The target is a putative membrane protein from Pedobacter.

Target sequence: MRSKTILIALLSSVSLLAACSGNSNNDRPKGSANDTATMASAGSSNADTAVNVTSSEEDNIYYKAVVFGMLQVETAKLAITQSSDPKVKVLAGTVVKDYRKPIAEIKKIAEDKGVRMPVILPFSDQDRVTALEKLKGKDFDKQYLRMLLSEHEKAVKFLTEASNDSDAATSAFALNTLPVTEGHLKKAATIKL

Starting binder sequence: QFDFGQFLLDLLDFFAENDIDDFPDDDGDDDDGYEVMATYFRRNPRVFRRFMRRRARRRRAAA

This is the structural model for those sequences.
């Protein structure tokens, strides 16, 4: 039996129950379970690890992490709608969910340090998103996964470096984000197209 | 026809609206993305009922 049919049947059965009168009353959540892992950004310190290539503001952990996160969310949103593979779509949904909070966190750390952050993807990354969007079927899926693997490998490297940063908020961010990034890398590597 | 992409986008919106820091995860035991979703909802029936009530409310509001 196809797994799609099982999922559709499950959705249909609950819809019938939800159409019952409002007497399903006791479904009201009684409290919240916000297992928010608040990542405490404690302490301040100097960020002195920038490597000056073209612009020091673009060769730093804050810029790299923001651009990486934005690119991942943008390309994953395309994959959710355009991928022909349900496993790719689910992975992409996980990526969107997992990077929304880290992007906001690293932007806040950068703001507290007076580091300028991009508001939109750099044009070269926008061109990569546009090129991906034009692909279809298996060609889309192959290119999406290739981009994801390559970018996550780069992110593991710069997050590993940042985990040794003298700034406590920065090193904590890197330590908390590394397992998320490595998890996506491992999952993507197991998808066979 | 069932639009799995739109379903996942709606689920992401639901989680964001309700401050739920979770998403269905493929632990390597599931065969495909549909099975990942079905397994998640069987394990999380209260999340599933809340999500389905949201969908029903949105259909009524759109009618």
């Amino acid at each position: 039996m196809r797994s799609k049919t099982i999922l559709i049947a499950l959705l249909s059965s609950v819809s019938l129950l939800a159409a019952c009168s409002g007497n399903s009353n006791n479904d009201r959540p009684k409290g919240s379970a916000n297992d928010t892992a608040t990542m405490a950004s404690a302490g301040s310190s100097n960020a002195d690890t920038a490597v000056n290539v073209t612009s020091s503001e673009e060769d730093n952990i804050y810029y790299k992490a923001v651009v990486f996160g934005m690119l991942q969310v943008e390309t994953a949103k395309l994959a959710i709608t355009q991928s022909s593979d349900p496993k790719v779509k689910v992975l992409a949904g996980t990526v969107v969910k997992d990077y929304r909070k880290p992007i906001a966190e690293i932007k806040k750390i950068a703001e507290d340090k007076g580091v300028r952050m991009p508001v939109i993807l750099p044009f070269s990354d926008q061109d990569r998103v546009t090129a991906l969007e034009k692909l279809k079927g298996k060609d889309f899926d192959k290119q999406y996964l290739r981009m994801l693997l390559s970018e996550h490998e780069k992110a593991v490297k710069f997050l590993t470096e940042a985990s040794n940063d003298s700034d406590a908020a920065t090193s904590a961010f890197a330590l908390n984000t590394l397992p998320v990034t490595e998890g996506h890398l491992k999952k993507a590597a197991t998808i066979k197209l | 026809q069932f639009d799995f992409g739109q379903f996942l986008l709606d689920l992401l919106d639901f989680f964001a609206e309700n401050d739920i820091d979770d998403f269905p995860d493929d632990d390597g035991d599931d065969d495909d993305g549909y099975e990942v979703m079905a397994t998640y909802f069987r394990r999380n029936p209260r999340v599933f009922r809340r999500f389905m009530r949201r969908r029903a409310r949105r259909r009524r509001a759109a009618a």

Every structure and every effect on binding described here is a computational prediction, not a measurement.

## Variant 1: position 25

Let's talk about D to L at binder position 25. It is predicted to hurt binding badly, so the starting design remains the parent sequence. In the parent, this loop aspartate forms a salt bridge with target K187. Leucine offers that lysine neither a charge nor a hydrogen bond, which may be why the variant has no reliable docked position.

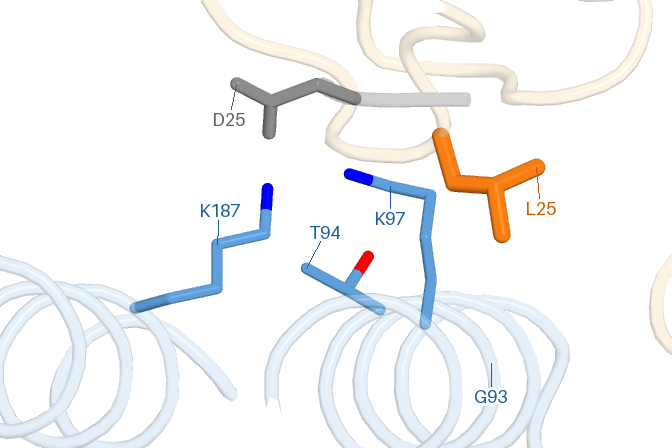
D to L at binder position 25 near target K97 and K187, with the old side chain gray, the new one orange and target residues blue. In every panel, a dashed line is a polar contact in that particular model; the description keeps to bonds found in a majority of the models.

## Variant 2: positions 9 and 33

With L to F at position 9 and G to P at position 33, the binder is predicted to grip far worse, and both mutations are dropped. Binder L9, in helix 1, rests against target I80, while G33, in helix 2, grazes target P86, K87 and V90. The variant cannot be placed with confidence. Either the bulkier ring or the rigid proline could be responsible.

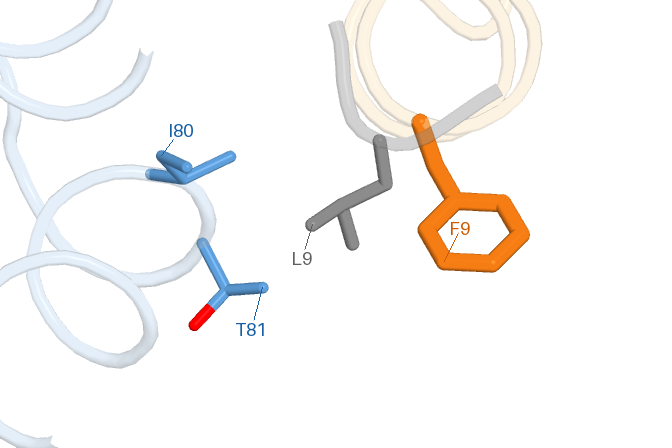
L to F at binder position 9, overlaid on the parent's pose beside target I80 and T81.

## Variant 3: positions 8, 30, 48 and 52

This variant carries L to V at position 8, D to M at 30, F to I at 48 and M to F at 52. Against the parent sequence it roughly ties on predicted affinity and is not kept.

Binder V8 trades target K89 and V90 for I80, and loop residue M30 adds a backbone hydrogen bond to target K87. In helix 3, both I48 and F52 retain target L11 and V14, the former losing L10 and the latter adding S15. Binder F23 also reaches target V90. Gains and losses may simply cancel.

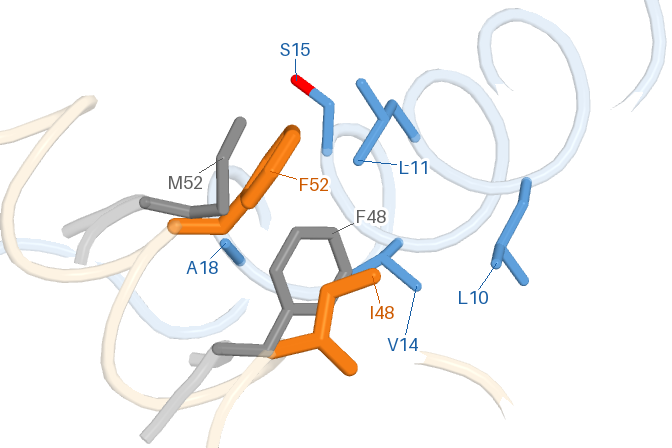
F to I at binder position 48 and M to F at 52, with target L10, L11, V14 and S15.

## Variant 4: positions 29, 30, 31 and 59

Next come D to E at position 29, D to N at 30, D to V at 31 and R to A at 59. Together they improve predicted binding, and this variant becomes the parent sequence.

The contacts do not explain the gain. Binder loop positions 29 and 30 have no lasting partner before or after, position 31 still only brushes target K87, and helix 3 position 59 loses a faint touch with target S15. Thinning out the loop's crowded negative charge might help, but no mutation is tested alone.

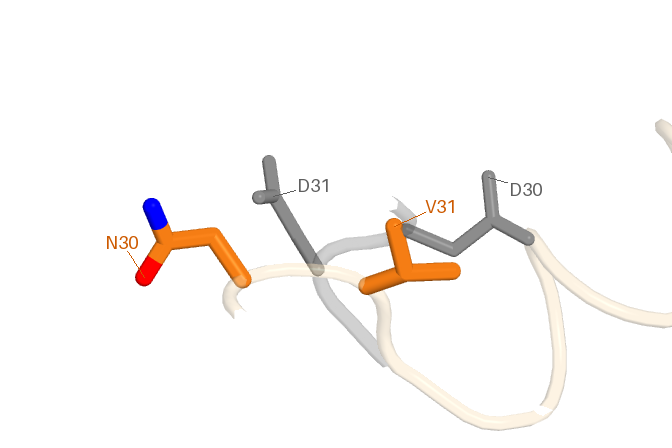
D to N at binder position 30 and D to V at 31, with no target residue close enough to draw.

## Variant 5: positions 16, 34, 53 and 58

With A to D at position 16, Y to L at 34, R to A at 53 and R to L at 58, the modelled grip is far weaker, and the parent sequence stands. No dependable pose emerges. Of these binder residues, only Y34 in helix 2 has steady partners, bridging target S3, K4, L7 and P86. Losing its broad ring is a plausible cause, although the other mutations all make the binder more negative and could matter too.

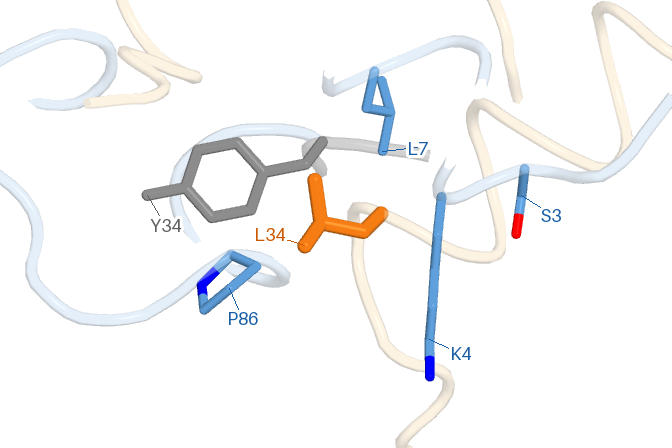
Y to L at binder position 34, with target S3, K4, L7 and P86.

## Variant 6: positions 8, 28, 41 and 48

This variant combines L to I at position 8, G to D at 28, F to M at 41 and F to W at 48. It loses heavily to the parent sequence on predicted affinity and is discarded.

In the parent, binder L8 lies against target K89 and V90, and F48 covers target L10, L11 and V14. Binder G28 only skims target T190, as F41 does target L7 and L10. The variant's placement is too uncertain to show which mutation is at fault.

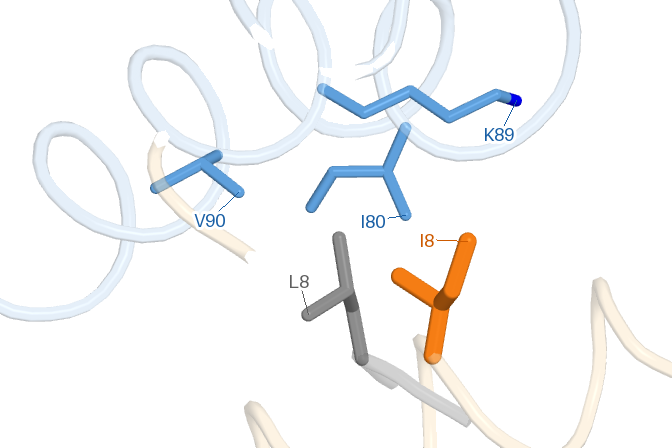
L to I at binder position 8, overlaid on the parent's pose near target I80, K89 and V90.

## Variant 7: position 8

Let's take L to I at position 8 on its own. It is predicted to help binding and enters the parent sequence.

This helix 1 residue keeps target K89 and V90 and now also reaches I80. Isoleucine branches closer to the backbone than leucine, which seems to fit this nonpolar patch better. Elsewhere, binder L12 gains a backbone hydrogen bond to target R100, and binder M37 lets go of target V90. This mutation alone therefore cannot account for variant 6.

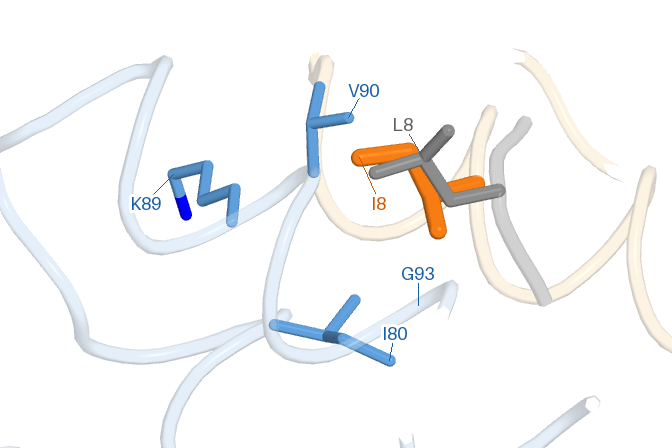
L to I at binder position 8, with target I80, K89, V90 and G93.

## Variant 8: position 2

With F to Y at position 2, the binder is expected to grip worse, so phenylalanine stays. Binder F2, in the N-terminal loop, nestles among target K4, L7, I8 and L11, whereas tyrosine holds only L11. The pose shifts, and binder D32 loses its hydrogen bond to target S3. The added hydroxyl probably sits poorly on this largely hydrophobic surface.

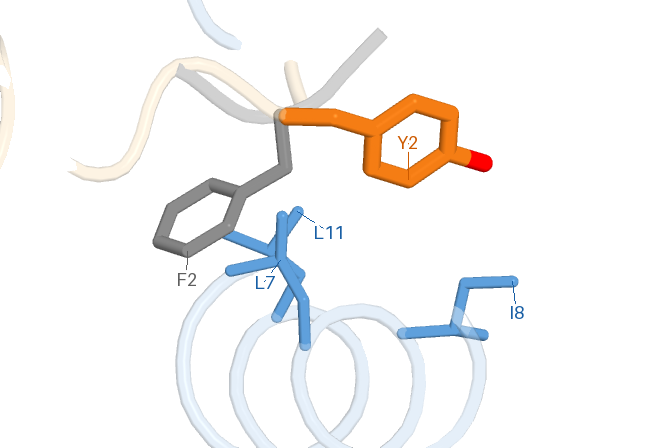
F to Y at binder position 2, with the parent overlaid on the new pose beside target L7, I8 and L11.

## Variant 9: positions 23 and 30

Against the parent sequence, the variant with F to S at position 23 and N to S at 30 falls far behind on predicted affinity and is set aside.

In the current parent's long loop, F23 lies across target V90, G93, T94 and K97, and N30 hydrogen bonds to target K87. The variant has no convincing pose. Losing the ring is the likelier cause, since serine cannot cover the surface exposed around a helical glycine, but the mutations are not separated.

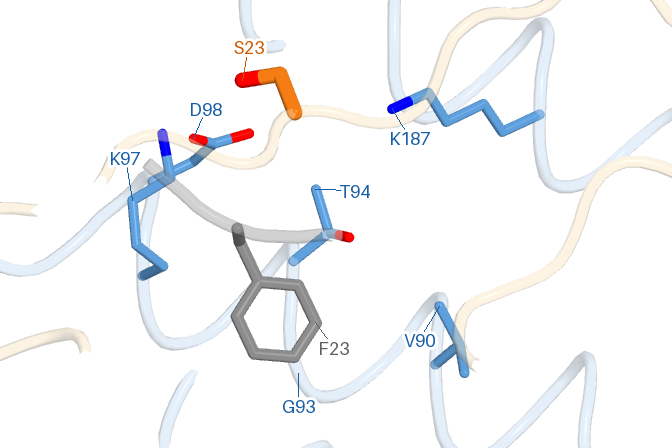
F to S at binder position 23, overlaid on the parent's pose near target V90, G93, T94 and K97.

## Variant 10: positions 2, 21, 25 and 32

Consider F to L at position 2, D to N at 21, D to E at 25 and D to Y at 32. The set is predicted to damage binding severely, and none of it is kept.

Each mutation alters a binder loop residue that engages the target: F2 on the N-terminal helix, D21 and D25 in salt bridges with target K97 and K187, and D32 in a hydrogen bond with target S3. Without a trustworthy pose, the loss cannot be assigned. Even the charge-preserving glutamate remains unproven.

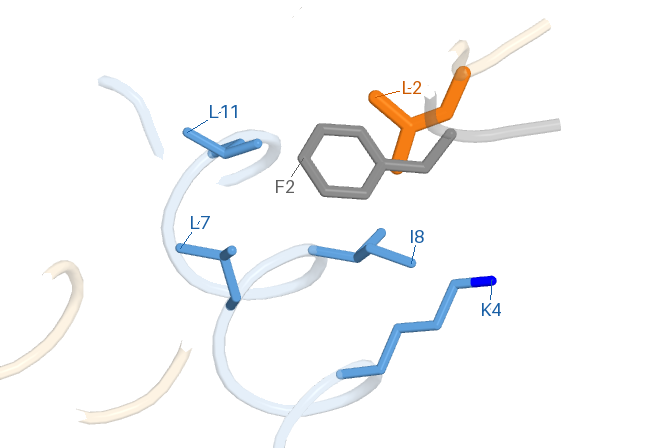
F to L at binder position 2, overlaid on the parent's pose near target K4, L7, I8 and L11.

## Variant 11: positions 28 and 36

With G to D at position 28 and V to I at 36, the binder is predicted to grip better, and this becomes the parent sequence.

Binder position 28, previously without a stable partner, now makes a backbone hydrogen bond to target K87, as does binder V31. Binder E29 settles against target T190, while the hydrogen bonds from binder N30 to target K87 and binder L12 to target R100 disappear. In helix 2, I36 lightly touches target K87 as well as V90.

The loop appears to seat better, though neither mutation can claim sole credit. Suspicion for variant 6 now leans toward its mutations at 41 and 48.

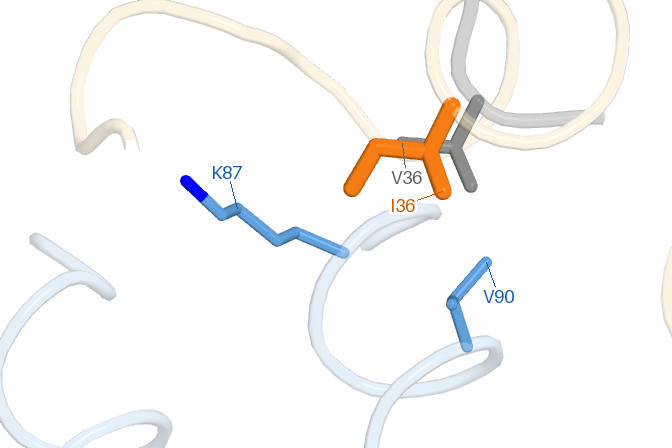
V to I at binder position 36, with target K87 and V90.

## Variant 12: position 38

Against the parent sequence, A to V at position 38 is about level on predicted affinity, so alanine stays. This helix 2 residue already touches target L7, and valine extends to I6. Binder I36 also closes onto target V90, but binder D32 loses its hydrogen bond to target S3, perhaps offsetting the added hydrophobic contact.

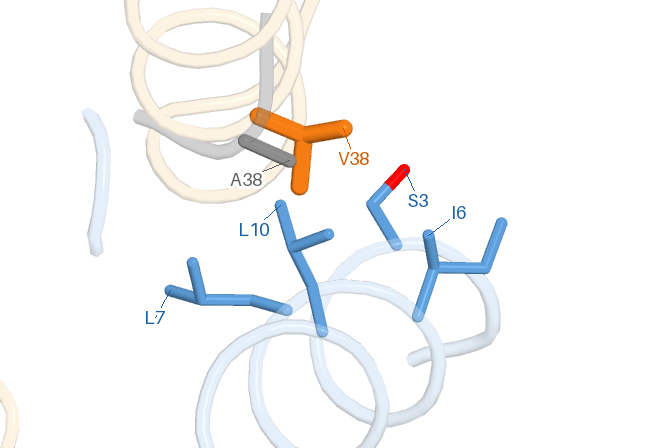
A to V at binder position 38, with target S3, I6, L7 and L10.

## Variant 13: position 32

Let's talk about D to V at position 32. It is predicted to weaken binding sharply and is rejected. Binder D32 hydrogen bonds to target S3, which a valine side chain cannot do, and the variant finds no settled pose. Yet variant 12 loses that bond at no net cost, so aspartate may also matter for its charge or for shaping the loop just before helix 2.

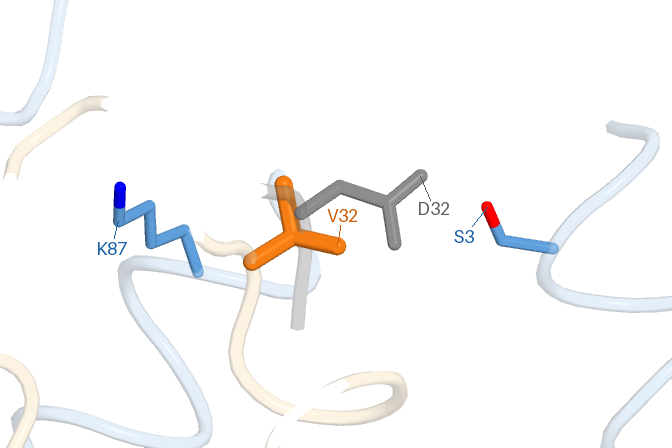
D to V at binder position 32, overlaid on the parent's pose near target S3 and K87.

## Variant 14: position 14

With F to Y at position 14, the computed grip is about the same, and the parent sequence is retained. Neither ring at this helix 1 position makes lasting contact with the target. That probably explains why a hydroxyl is tolerated here but costly at binder position 2.

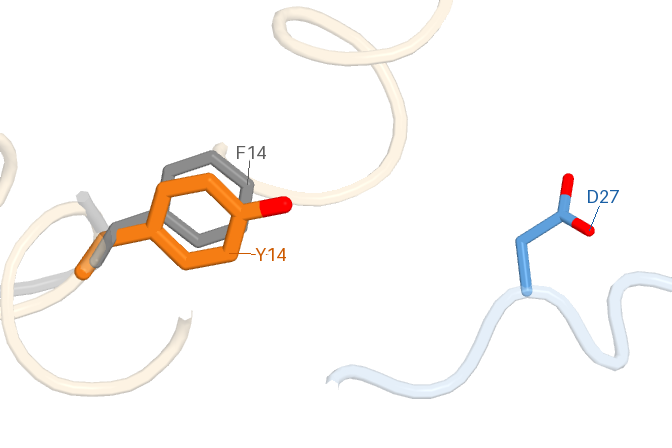
F to Y at binder position 14, with target D27.

## Variant 15: positions 25 and 29

The variant with D to Q at position 25 and E to R at 29 trails the parent sequence on predicted affinity and is not adopted.

At binder position 25, the salt bridge to target K187 becomes a neutral hydrogen bond. Binder E29 in this parent leans on target T190 and pairs with K192, and arginine does neither. Binder D28 and V31 also lose their backbone bonds to target K87. A salt bridge from binder D26 to target K87 and contact between binder I36 and target V90 apparently fail to compensate. These lysines seem to prefer acidic partners, though each mutation's share is unknown.

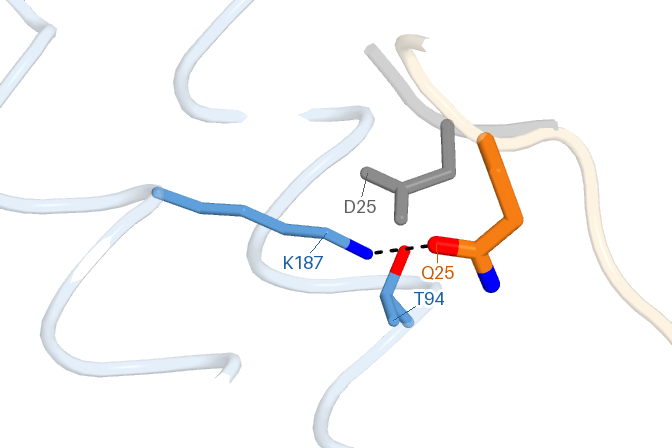
D to Q at binder position 25, with target T94 and K187.

## Variant 16: position 48

Now take F to L at position 48. Predicted binding is essentially unchanged, and phenylalanine stays. The smaller helix 3 side chain keeps target L10 and V14 and gives up L11. Together with the isoleucine in variant 3, this suggests that a medium-sized hydrophobic residue is enough here.

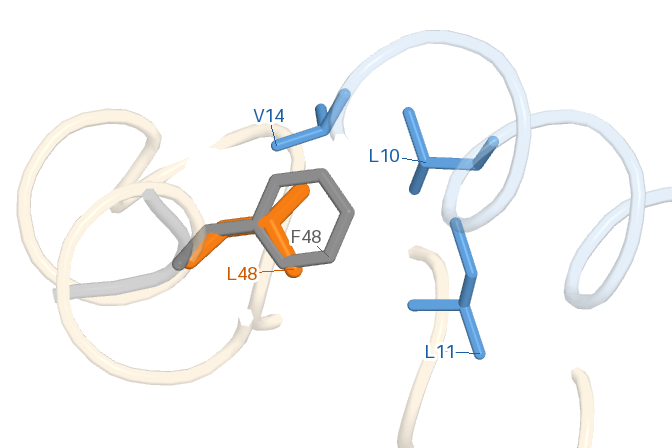
F to L at binder position 48, with target L10, L11 and V14.

## Variant 17: positions 8 and 35

With I to E at position 8 and E to D at 35, the binder is expected to grip far worse, and both mutations are dropped. Binder I8 sits among target I80, K89 and V90, while E35 in helix 2 only grazes target S3. No credible pose results. Putting a charge into the nonpolar patch is the more likely cause, even with a lysine nearby, but it is not tested alone.

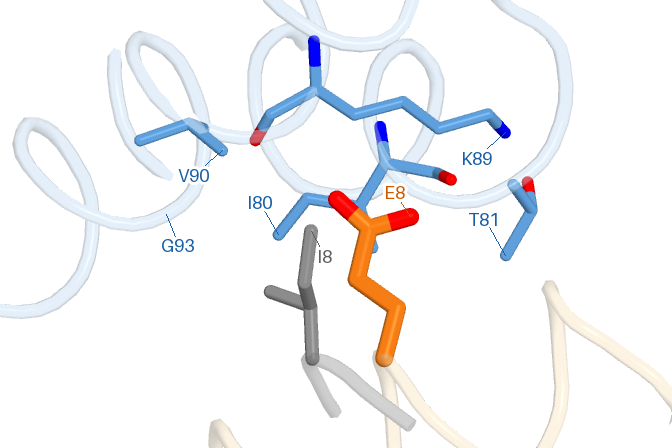
I to E at binder position 8, overlaid on the parent's pose near target I80, K89 and V90.

## Variant 18: position 9

Against the parent sequence, L to G at position 9 loses by a wide margin on predicted affinity and is not kept. Glycine removes the side chain that meets target I80 and may also loosen binder helix 1. The variant cannot be docked reliably. Since variant 2 also fares badly with phenylalanine here, alongside a proline elsewhere, leucine is the only supported choice.

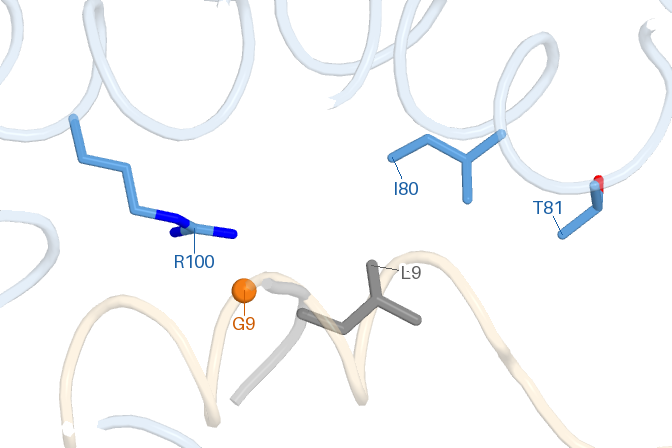
L to G at binder position 9, with target I80, T81 and R100.

## What the target wants

The best design overall is variant 11, which carries the mutations of variants 4, 7 and 11. It is predicted to bind far better than the starting design, with a confidently modelled interface.

Final binder sequence: QFDFGQFILDLLDFFAENDIDDFPDDDDENVDGYEIMATYFRRNPRVFRRFMRRRARRARAAA

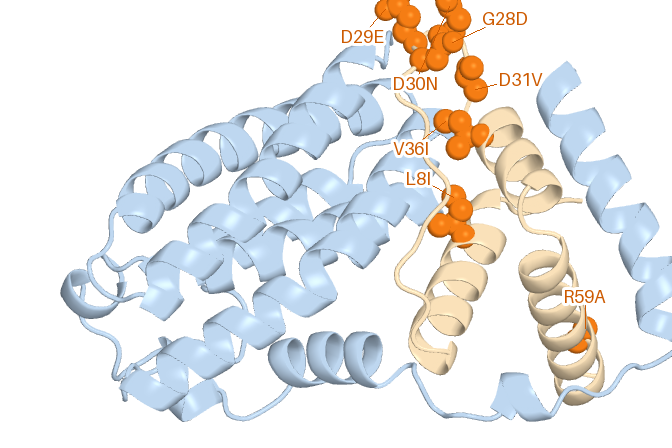
The whole final complex, with the target pale blue, the binder pale orange and side chains that differ from the start as orange spheres.

The predictions favor hydrophobic cover for two target surfaces. The N-terminal helix, notably L7, L11 and V14, is held by binder F2, F4, F7, Y34, M37, A38, F48 and M52. Position 2 prefers phenylalanine to tyrosine, while 38 accepts valine and 48 accepts leucine. The surface from target I80 to K97 is held by binder F4, I8, L9, L12 and F23. Here the predictions favor isoleucine at 8 and leucine at 9. The rings at 23 and 34 look worth keeping, though they are only replaced alongside other mutations.

Around these surfaces, the predictions favor an acidic binder loop facing target lysines: D21 for K97 and K101, D25 for K187, and E29 for K192. The backbone at binder D28 and V31 bonds to target K87, and binder D32 bonds to target S3. Binder R50 and R57 also pair with target D27, although no variant tests those salt bridges.

The predictions most clearly disfavor leucine at binder position 25, valine at 32 and glycine at 9. Evidence from combined mutations also argues against a charge at 8 and a basic residue at 29. Additional contacts do not reliably raise predicted affinity, so the changes most favored are modest refinements of fit that preserve the hydrophobic anchors and the loop's key acids.